# Mutating a nanobody against a lipoyl-binding domain

The target is the lipoyl-binding domain of the dihydrolipoyllysine-residue acetyltransferase component of the pyruvate dehydrogenase complex from Azotobacter vinelandii.

Target sequence: SEIIRVPDIGGDGEVIELLVKTGDLIEVEQGLVVLESAKASMEVPSPKAGVVKSVSVKLGDKLKEGDAIIELE

Starting nanobody, numbered sequentially along the chain: QVQLVESGGGMVQPGGSLRLSCAASGFLIKYFDMSWVRRAPGKGPEWVSTIYGRDGDTDYADSVKGRFTISRDNAKNTLYLQMNSLKPEDTALYYCAKLSNLARRKREYWGQGTQVTVSS

Backbone model:
């Protein structure tokens, strides 16, 4: 399994939308979450394809670079 | 897994009032533009009102200005449409809509609609 983490987003971001759920089969570059920072809304894509084993975040969470988003099987 | 669930529709006499609700899940409504759209029998969709996520500004179709008020409760993640001075022409299926135009792809989500019938 592999943990997909928040990339460098230039500061903290709040989770404002969840785009995937446990059990989803996702593709490379498929959106995982939308984060709201002081400057902009940003969709975070997955760097890898796979099946979502778990989702590590909830709406409203404040995330920073390196925080876990999902675990892939 | 965006979900939008409309409620509050019903039958009302001309001049009456109704308040529609749209319960949202899967996203925080305060950050997104939200709209009400209606579809009258035999007609295509007609935009009614929008509340903008960034500043909370509102806009209305000319046909409803002064009679309808869009609002939201961000803590309950719920969108509202207060409809006053209802006319038979307002009879329609009313939908709550979320549109997202982020860089990678455009997403459109609609609820199932709630029926409003204005009749003597």
């Amino acid at each position: 399994s592999e943990i997909i983490r928040v990339p460098d987003i230039g500061g903290d971001g709040e989770v404002i939308e969840l785009l995937v759920k446990t059990g989803d089969l996702i593709e490379v570059e498929q959106g995982l979450v939308v984060l709201e920072s002081a400057k902009a809304s940003m969709e975070v894509p997955s760097p890898k394809a796979g099946v979502v084993k778990s989702v590590s975040v909830k709406l409203g969470d404040k995330l920073k670079e390196g925080d876990a988003i999902i675990e892939l099987e | 897994q965006v979900q939008l669930v409309e409620s509050g529709g019903g039958m009302v006499q001309p001049g009456g009032s109704l308040r529609l609700s749209c319960a949202a899940s899967g996203f925080l409504i305060k950050y997104f533009d939200m709209s009400w759209v209606r579809r009258a029998p035999g007609k295509g969709p007609e935009w009614v009102s929008t509340i903008y996520g960034r500043d909370g500004d509102t806009d209305y179709a000319d046909s409803v200005k002064g009679r309808f008020t869009i609002s939201r409760d961000n803590a309950k993640n719920t969108l509202y449409l207060q409809m006053n001075s209802l006319k038979p022409e307002d009879t329609a299926l009313y939908y709550c809509a979320k549109l997202s135009n982020l860089a990678r792809r455009k997403r459109e989500y609609w609820g199932q609609g709630t029926q409003v019938t204005v009749s003597s």

All structures and effects here are computed, not measured, with each effect reflecting how a structure prediction model rates the interface.

## CDR1 and CDR3 along the target's strands

Step 1. The binder's F27 lies against target E17, and its K98 forms a salt bridge with that same glutamate. What does F27L/K98E do?

Prediction: Binding is expected to stay about the same, and the starting design remains the current lead. L27 still touches E17, while E98 has no lasting contact. Binder R107 gains a salt bridge and Y109 a hydrogen bond to E17, and R105 pairs with target E43. These new partners may make up for the lost lysine.

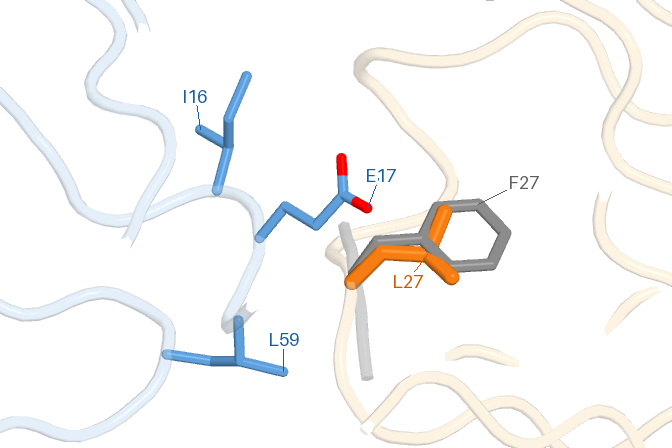
F27L is shown with target I16, E17 and L59, with the old side chain in gray, the new one in orange and target residues in blue. Here and below, any dashes link polar atoms that lie close in one sampled model; the text follows the consensus of the predictions, so the two can differ.

Step 2. In CDR3, binder L102 rests against target V34. How does L102V fare?

Prediction: It brings a slight predicted gain and becomes the current lead. V102 keeps V34 and also meets target S41, M42 and E43, while binder R105 gains a salt bridge to E43. The shorter side chain probably lets the loop settle closer to this strand.

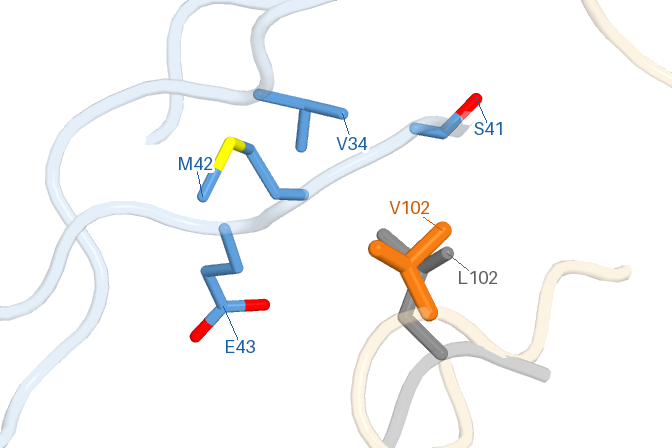
L102V is shown with target V34, S41, M42 and E43.

Step 3. Binder F27 touches target E17, while Y31 hydrogen-bonds to target E14 and lies against E14, I16 and E36. What follows from F27M/Y31I?

Prediction: The pair is predicted to diminish binding greatly and is dropped. The model can no longer place the nanobody reliably, so there are no new contacts to read. Isoleucine lacks tyrosine's ring and hydroxyl, which is a plausible cause, but the two mutations cannot be separated here.

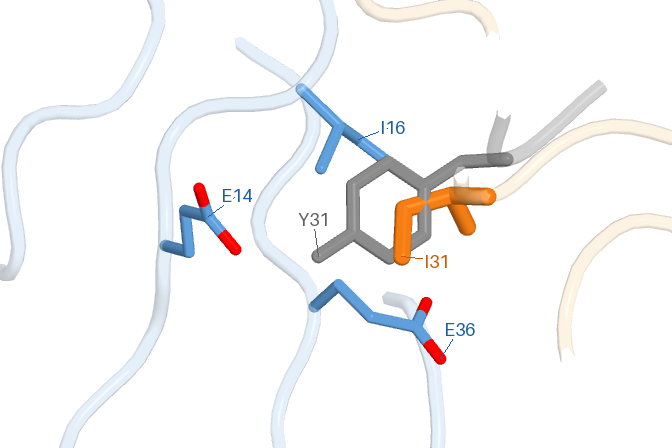
Y31I is shown with target E14, I16 and E36.

Step 4. Binder R105 forms a salt bridge with target E43. What is the effect of R105Y?

Prediction: This mutation is expected to hurt, so R105 stays. Y105 finds no regular partner, and binder V2 loses contact with target E17. Binder R104 gains a salt bridge and other contacts with target E29, apparently too little to compensate. Position 105 seems to benefit from a positive charge facing E43.

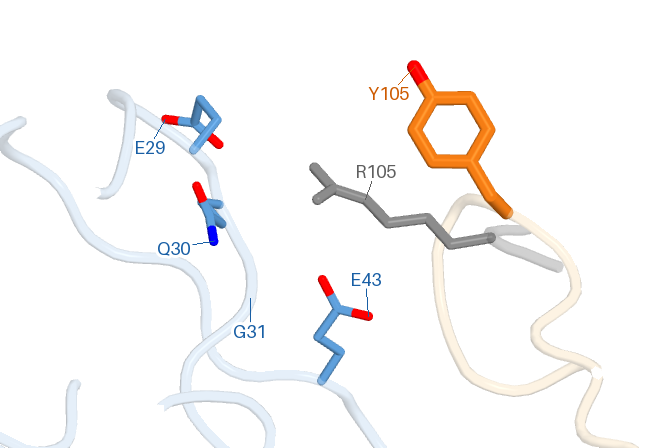
R105Y is shown with target E29, Q30, G31 and E43.

Step 5. In CDR1, binder K30 has no consistent contact with the target. What happens with K30R?

Prediction: Modelled binding is essentially unchanged, and the mutation is not kept. R30 forms a salt bridge with target E14. Binder R104 pairs with target E29 and binder Q1 meets target L18, while V2 leaves E17. An added salt bridge need not help, perhaps because exposed charges already interact well with water.

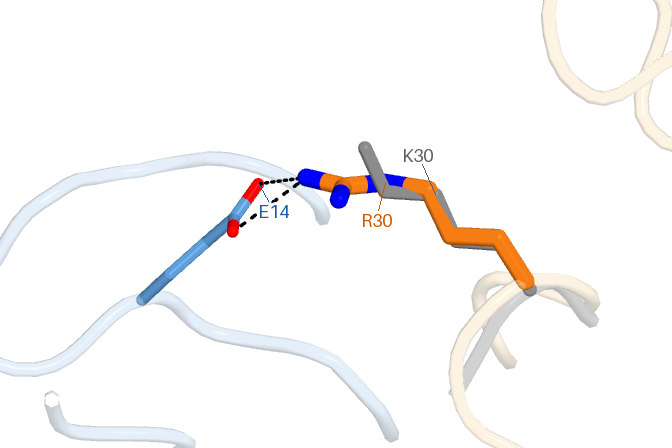
K30R is shown with target E14.

## CDR3 and its surroundings

Step 6. Binder L99 belongs to CDR3 but makes no lasting target contact. How does L99H compare with the current lead?

Prediction: No real difference in binding is expected, and L99 is retained. H99 does not engage the target either, which may explain the tolerance. Elsewhere, binder Q1 gains a hydrogen bond to the backbone of target L19, and binder V2 loses target E17.

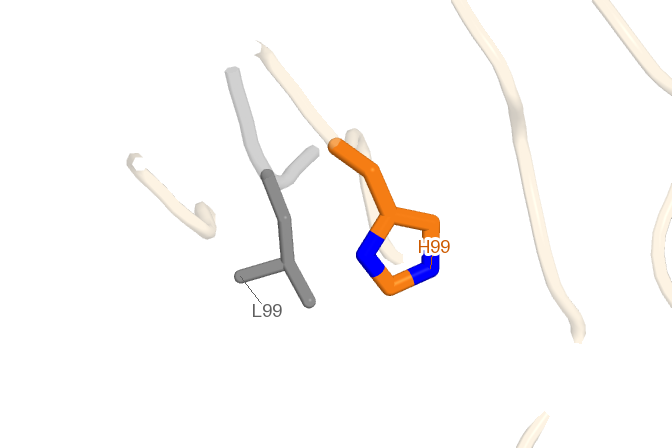
L99H is shown with no target residue near enough to draw.

Step 7. Binder N101 has no regular partner, whereas V102 touches target V34, S41, M42 and E43. What does N101H/V102F do?

Prediction: The result is a predicted loss, and neither mutation is carried forward. H101 remains unengaged. F102 keeps V34, S41 and E43 but loses M42, and the salt bridge from binder R105 to E43 disappears. The bulky ring may push the loop outward, although a contribution from H101 cannot be excluded.

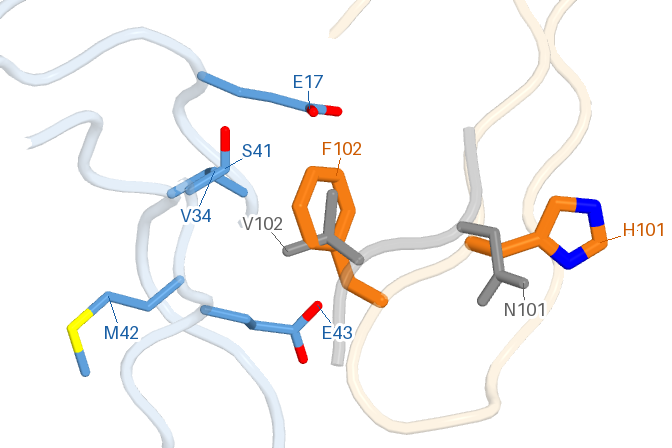
N101H/V102F is shown with target E17, V34, S41, M42 and E43.

Step 8. In the current lead, binder R105 still pairs with target E43. What comes of R105K?

Prediction: It is predicted to boost binding slightly and joins the current lead. K105 preserves the salt bridge and also lies against E43, though binder V2 loses target E17. Taken with R105Y, this suggests that the charge matters and that the slimmer lysine fits a little more easily.

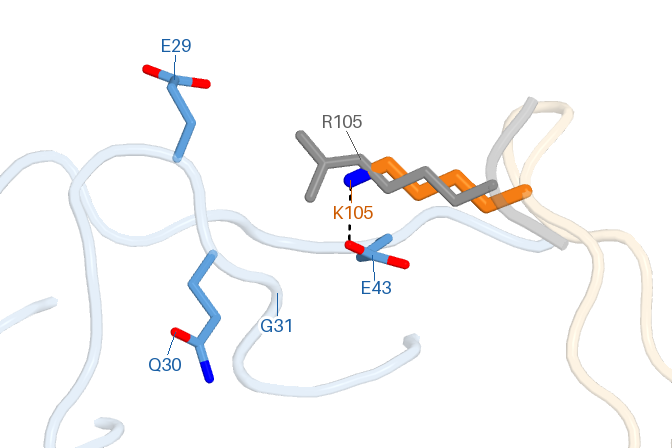
R105K is shown with target E29, Q30, G31 and E43.

## Around the target's E14, E17 and E43

Step 9. Binder Y31 covers target E14, I16 and E36 and hydrogen-bonds to E14, while binder R107 forms a salt bridge with target E43. How does Y31R/R107V fare?

Prediction: A large predicted loss leaves the current lead in place, and no dependable bound arrangement emerges. Arginine might seem suited to the glutamates around position 31, but it may not replace a ring lying over I16. R107V also removes a charged partner of E43, so either mutation, or both, could be responsible.

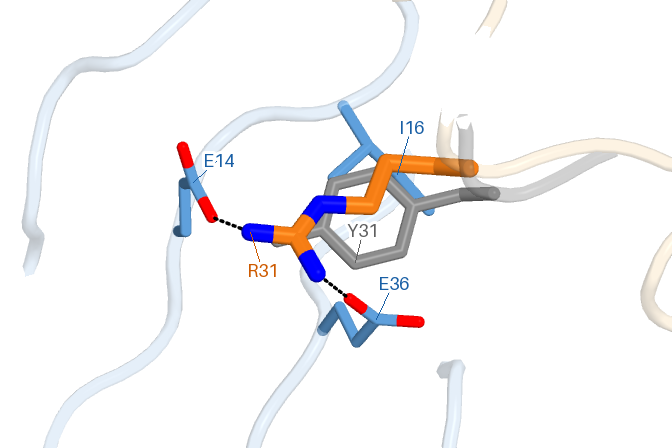
Y31R is shown with target E14, I16 and E36.

Step 10. Binder A103 only grazes target E43. What is the effect of A103Q?

Prediction: The mutation is expected to help and is carried forward. Q103 rests against target M42 and hydrogen-bonds to the backbone of E43. The likely reason is that glutamine has the length to reach this strand and an amide to bond with it, both of which alanine's side chain lacks.

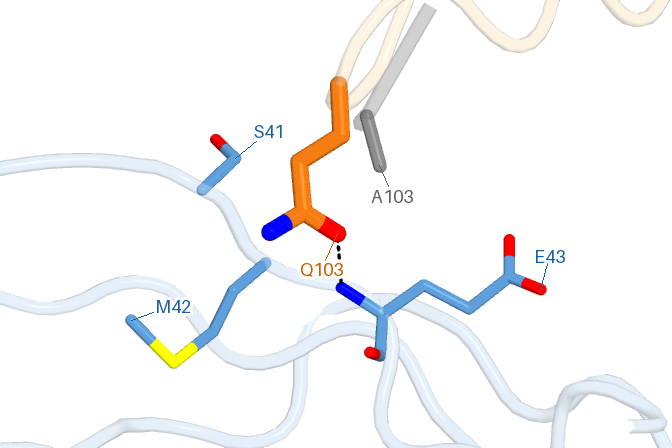
A103Q is shown with target S41, M42 and E43.

Step 11. The ring of binder F27 sits against target E17. What happens with F27K?

Prediction: Binding is predicted to diminish sharply, so F27 stays. The nanobody's placement becomes uncertain, even though lysine could in principle pair with E17. Since leucine is tolerated in step 1, this position probably needs hydrophobic bulk, either to meet the glutamate's carbon chain or to support the shape of CDR1.

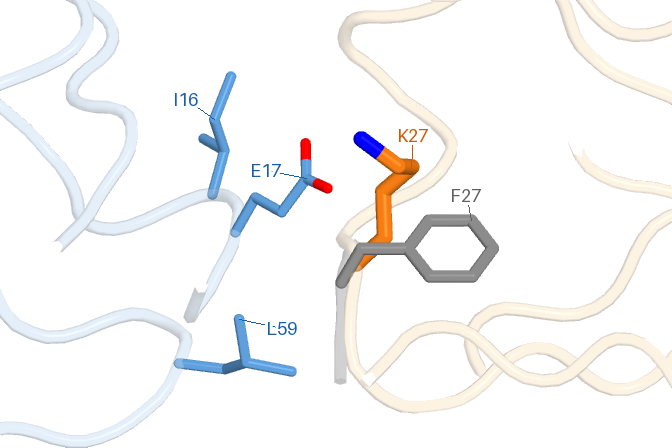
F27K is shown with target I16, E17 and L59.

Step 12. Binder K30 lacks a lasting contact, and V102 now touches target V34, S41 and M42. What does K30R/V102I do?

Prediction: The pair gives a slight predicted gain and becomes the current lead. R30 has no consistent partner this time, and I102 touches the same residues as valine, so the contacts do not explain the gain. K30R alone is neutral in step 5, which tentatively points to isoleucine filling the site a little better.

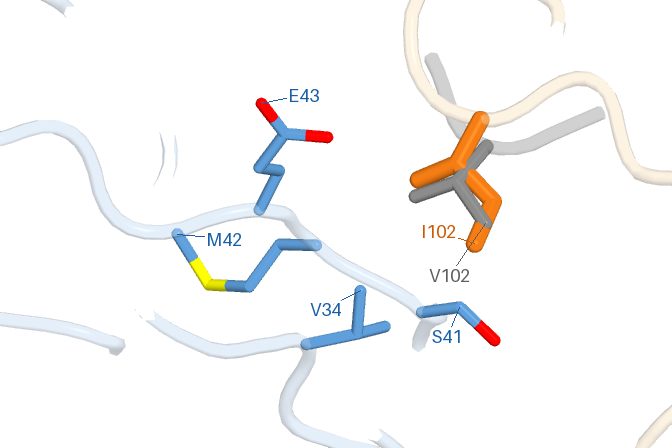
V102I is shown with target V34, S41, M42 and E43.

Step 13. Binder F27 contacts target E17, while R30 is unengaged. How does F27W/R30K compare?

Prediction: Expected binding holds about level, and the current lead stands. W27 keeps the E17 contact, and K30 stays free. Binder Q1 gains target K21, while binder V2 loses E17 and binder R54 loses a hydrogen bond to target S41. Tolerance of tryptophan fits a need for hydrophobic bulk at position 27.

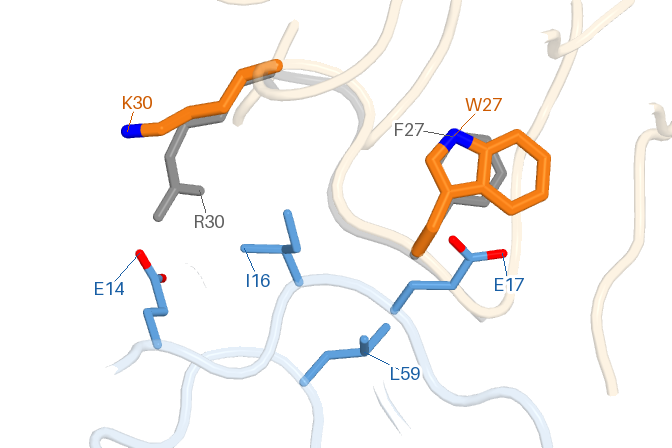
F27W/R30K is shown with target E14, I16, E17 and L59.

## CDR2 and CDR3 near the target's S41

Step 14. Binder R30 has no regular contact, while R54 in CDR2 forms a salt bridge with target E36 and a hydrogen bond with S41. What follows from R30S/R54K?

Prediction: The pair is predicted to be roughly neutral and is set aside. S30 remains unengaged, and K54 keeps the salt bridge but not the hydrogen bond. Binder Q1 gains hydrogen bonds to target D24 and the L19 backbone, while V2 leaves E17. The bond to S41 appears dispensable.

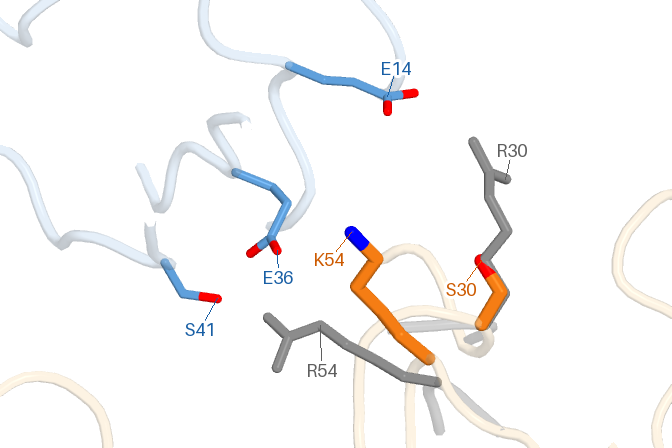
R30S/R54K is shown with target E14, E36 and S41.

Step 15. Binder I102 nestles against target V34, S41 and M42. What is the effect of I102Y?

Prediction: It is expected to hurt badly, and I102 is retained. Y102 touches V34 and S41 but loses M42. Binder R54 loses both E36 and S41, and V2 loses E17, although binder Q1 gains contacts with target L19. As with phenylalanine in step 7, an aromatic ring seems too large for this site.

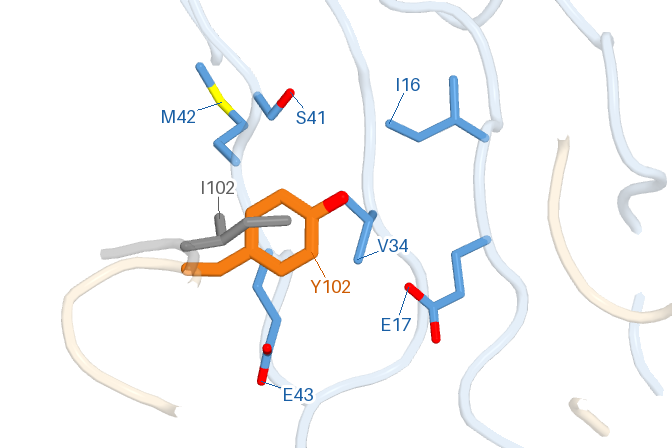
I102Y is shown with target I16, E17, V34, S41, M42 and E43.

Step 16. Binder R54 pairs with target E36 and hydrogen-bonds to S41, while L99 has no lasting contact. How does R54K/L99F fare?

Prediction: The pair is predicted to boost binding slightly and is kept. Neither K54 nor F99 holds a consistent target contact, and the only addition is binder Q1 against target K21. The contacts offer no clear explanation. F99 might help shape CDR3, but neither mutation is tested alone.

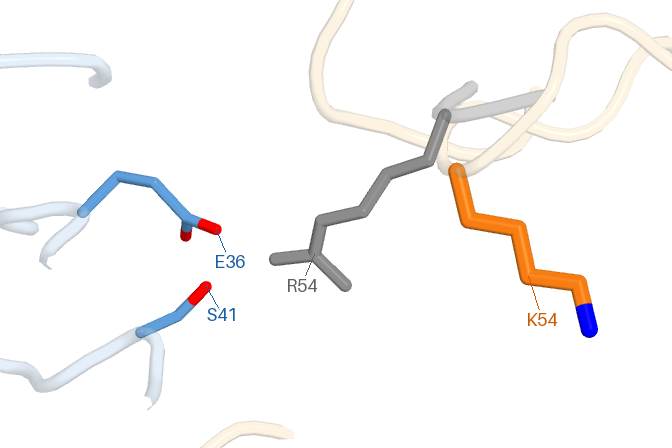
R54K is shown with target E36 and S41.

## What this target wants from a binder

The best design overall has this sequence: QVQLVESGGGMVQPGGSLRLSCAASGFLIRYFDMSWVRRAPGKGPEWVSTIYGKDGDTDYADSVKGRFTISRDNAKNTLYLQMNSLKPEDTALYYCAKFSNIQRKKREYWGQGTQVTVSS

It carries K30R/R54K/L99F/L102I/A103Q/R105K relative to the start. Together, these mostly modest advances amount to a large predicted gain, and the interface is modelled with confidence.

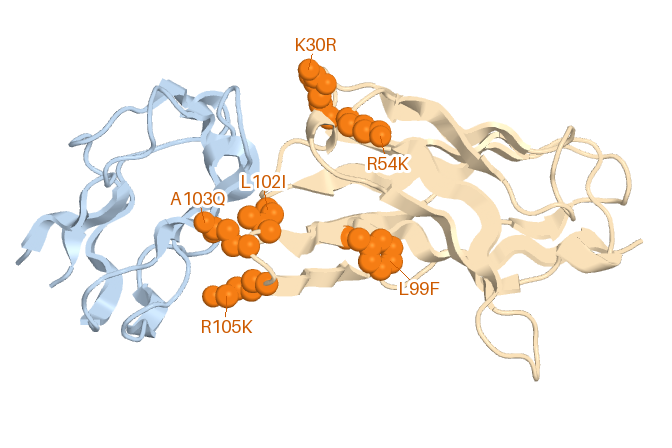
The whole final complex is shown with the target in pale blue, the binder in pale orange and the side chains that differ from the start as orange spheres.

The predictions favor a CDR1 that lies along the target strand from E14 to L18. Binder G26 and L28 make backbone hydrogen bonds to target L18 and I16, respectively, and binder L28, Y31 and F32 gather around I16. Binder position 27 suits a sizeable hydrophobic residue: phenylalanine, or leucine or tryptophan in the pairs tried. Y31 is best left alone, although both of its replacements come with a second mutation. Binder K98 pairs with target E17, but other residues appear able to take over.

In CDR3, the predictions favor a compact, beta-branched isoleucine or valine at 102 against target V34, S41 and M42. They also favor glutamine at 103 to reach the backbone of target E43, and a positive charge at 105, preferably lysine, for its side chain. Binder R107 adds a further salt bridge to E43 and touches target L19. Binder positions 30, 54 and 99 are more forgiving of the mutations tried.

The binder mutations to avoid, by these predictions, are an aromatic ring at 102, lysine at 27 and loss of the charge at 105. Although this target surface is acidic, positive charge is expected to help only where it leaves the close hydrophobic fit intact.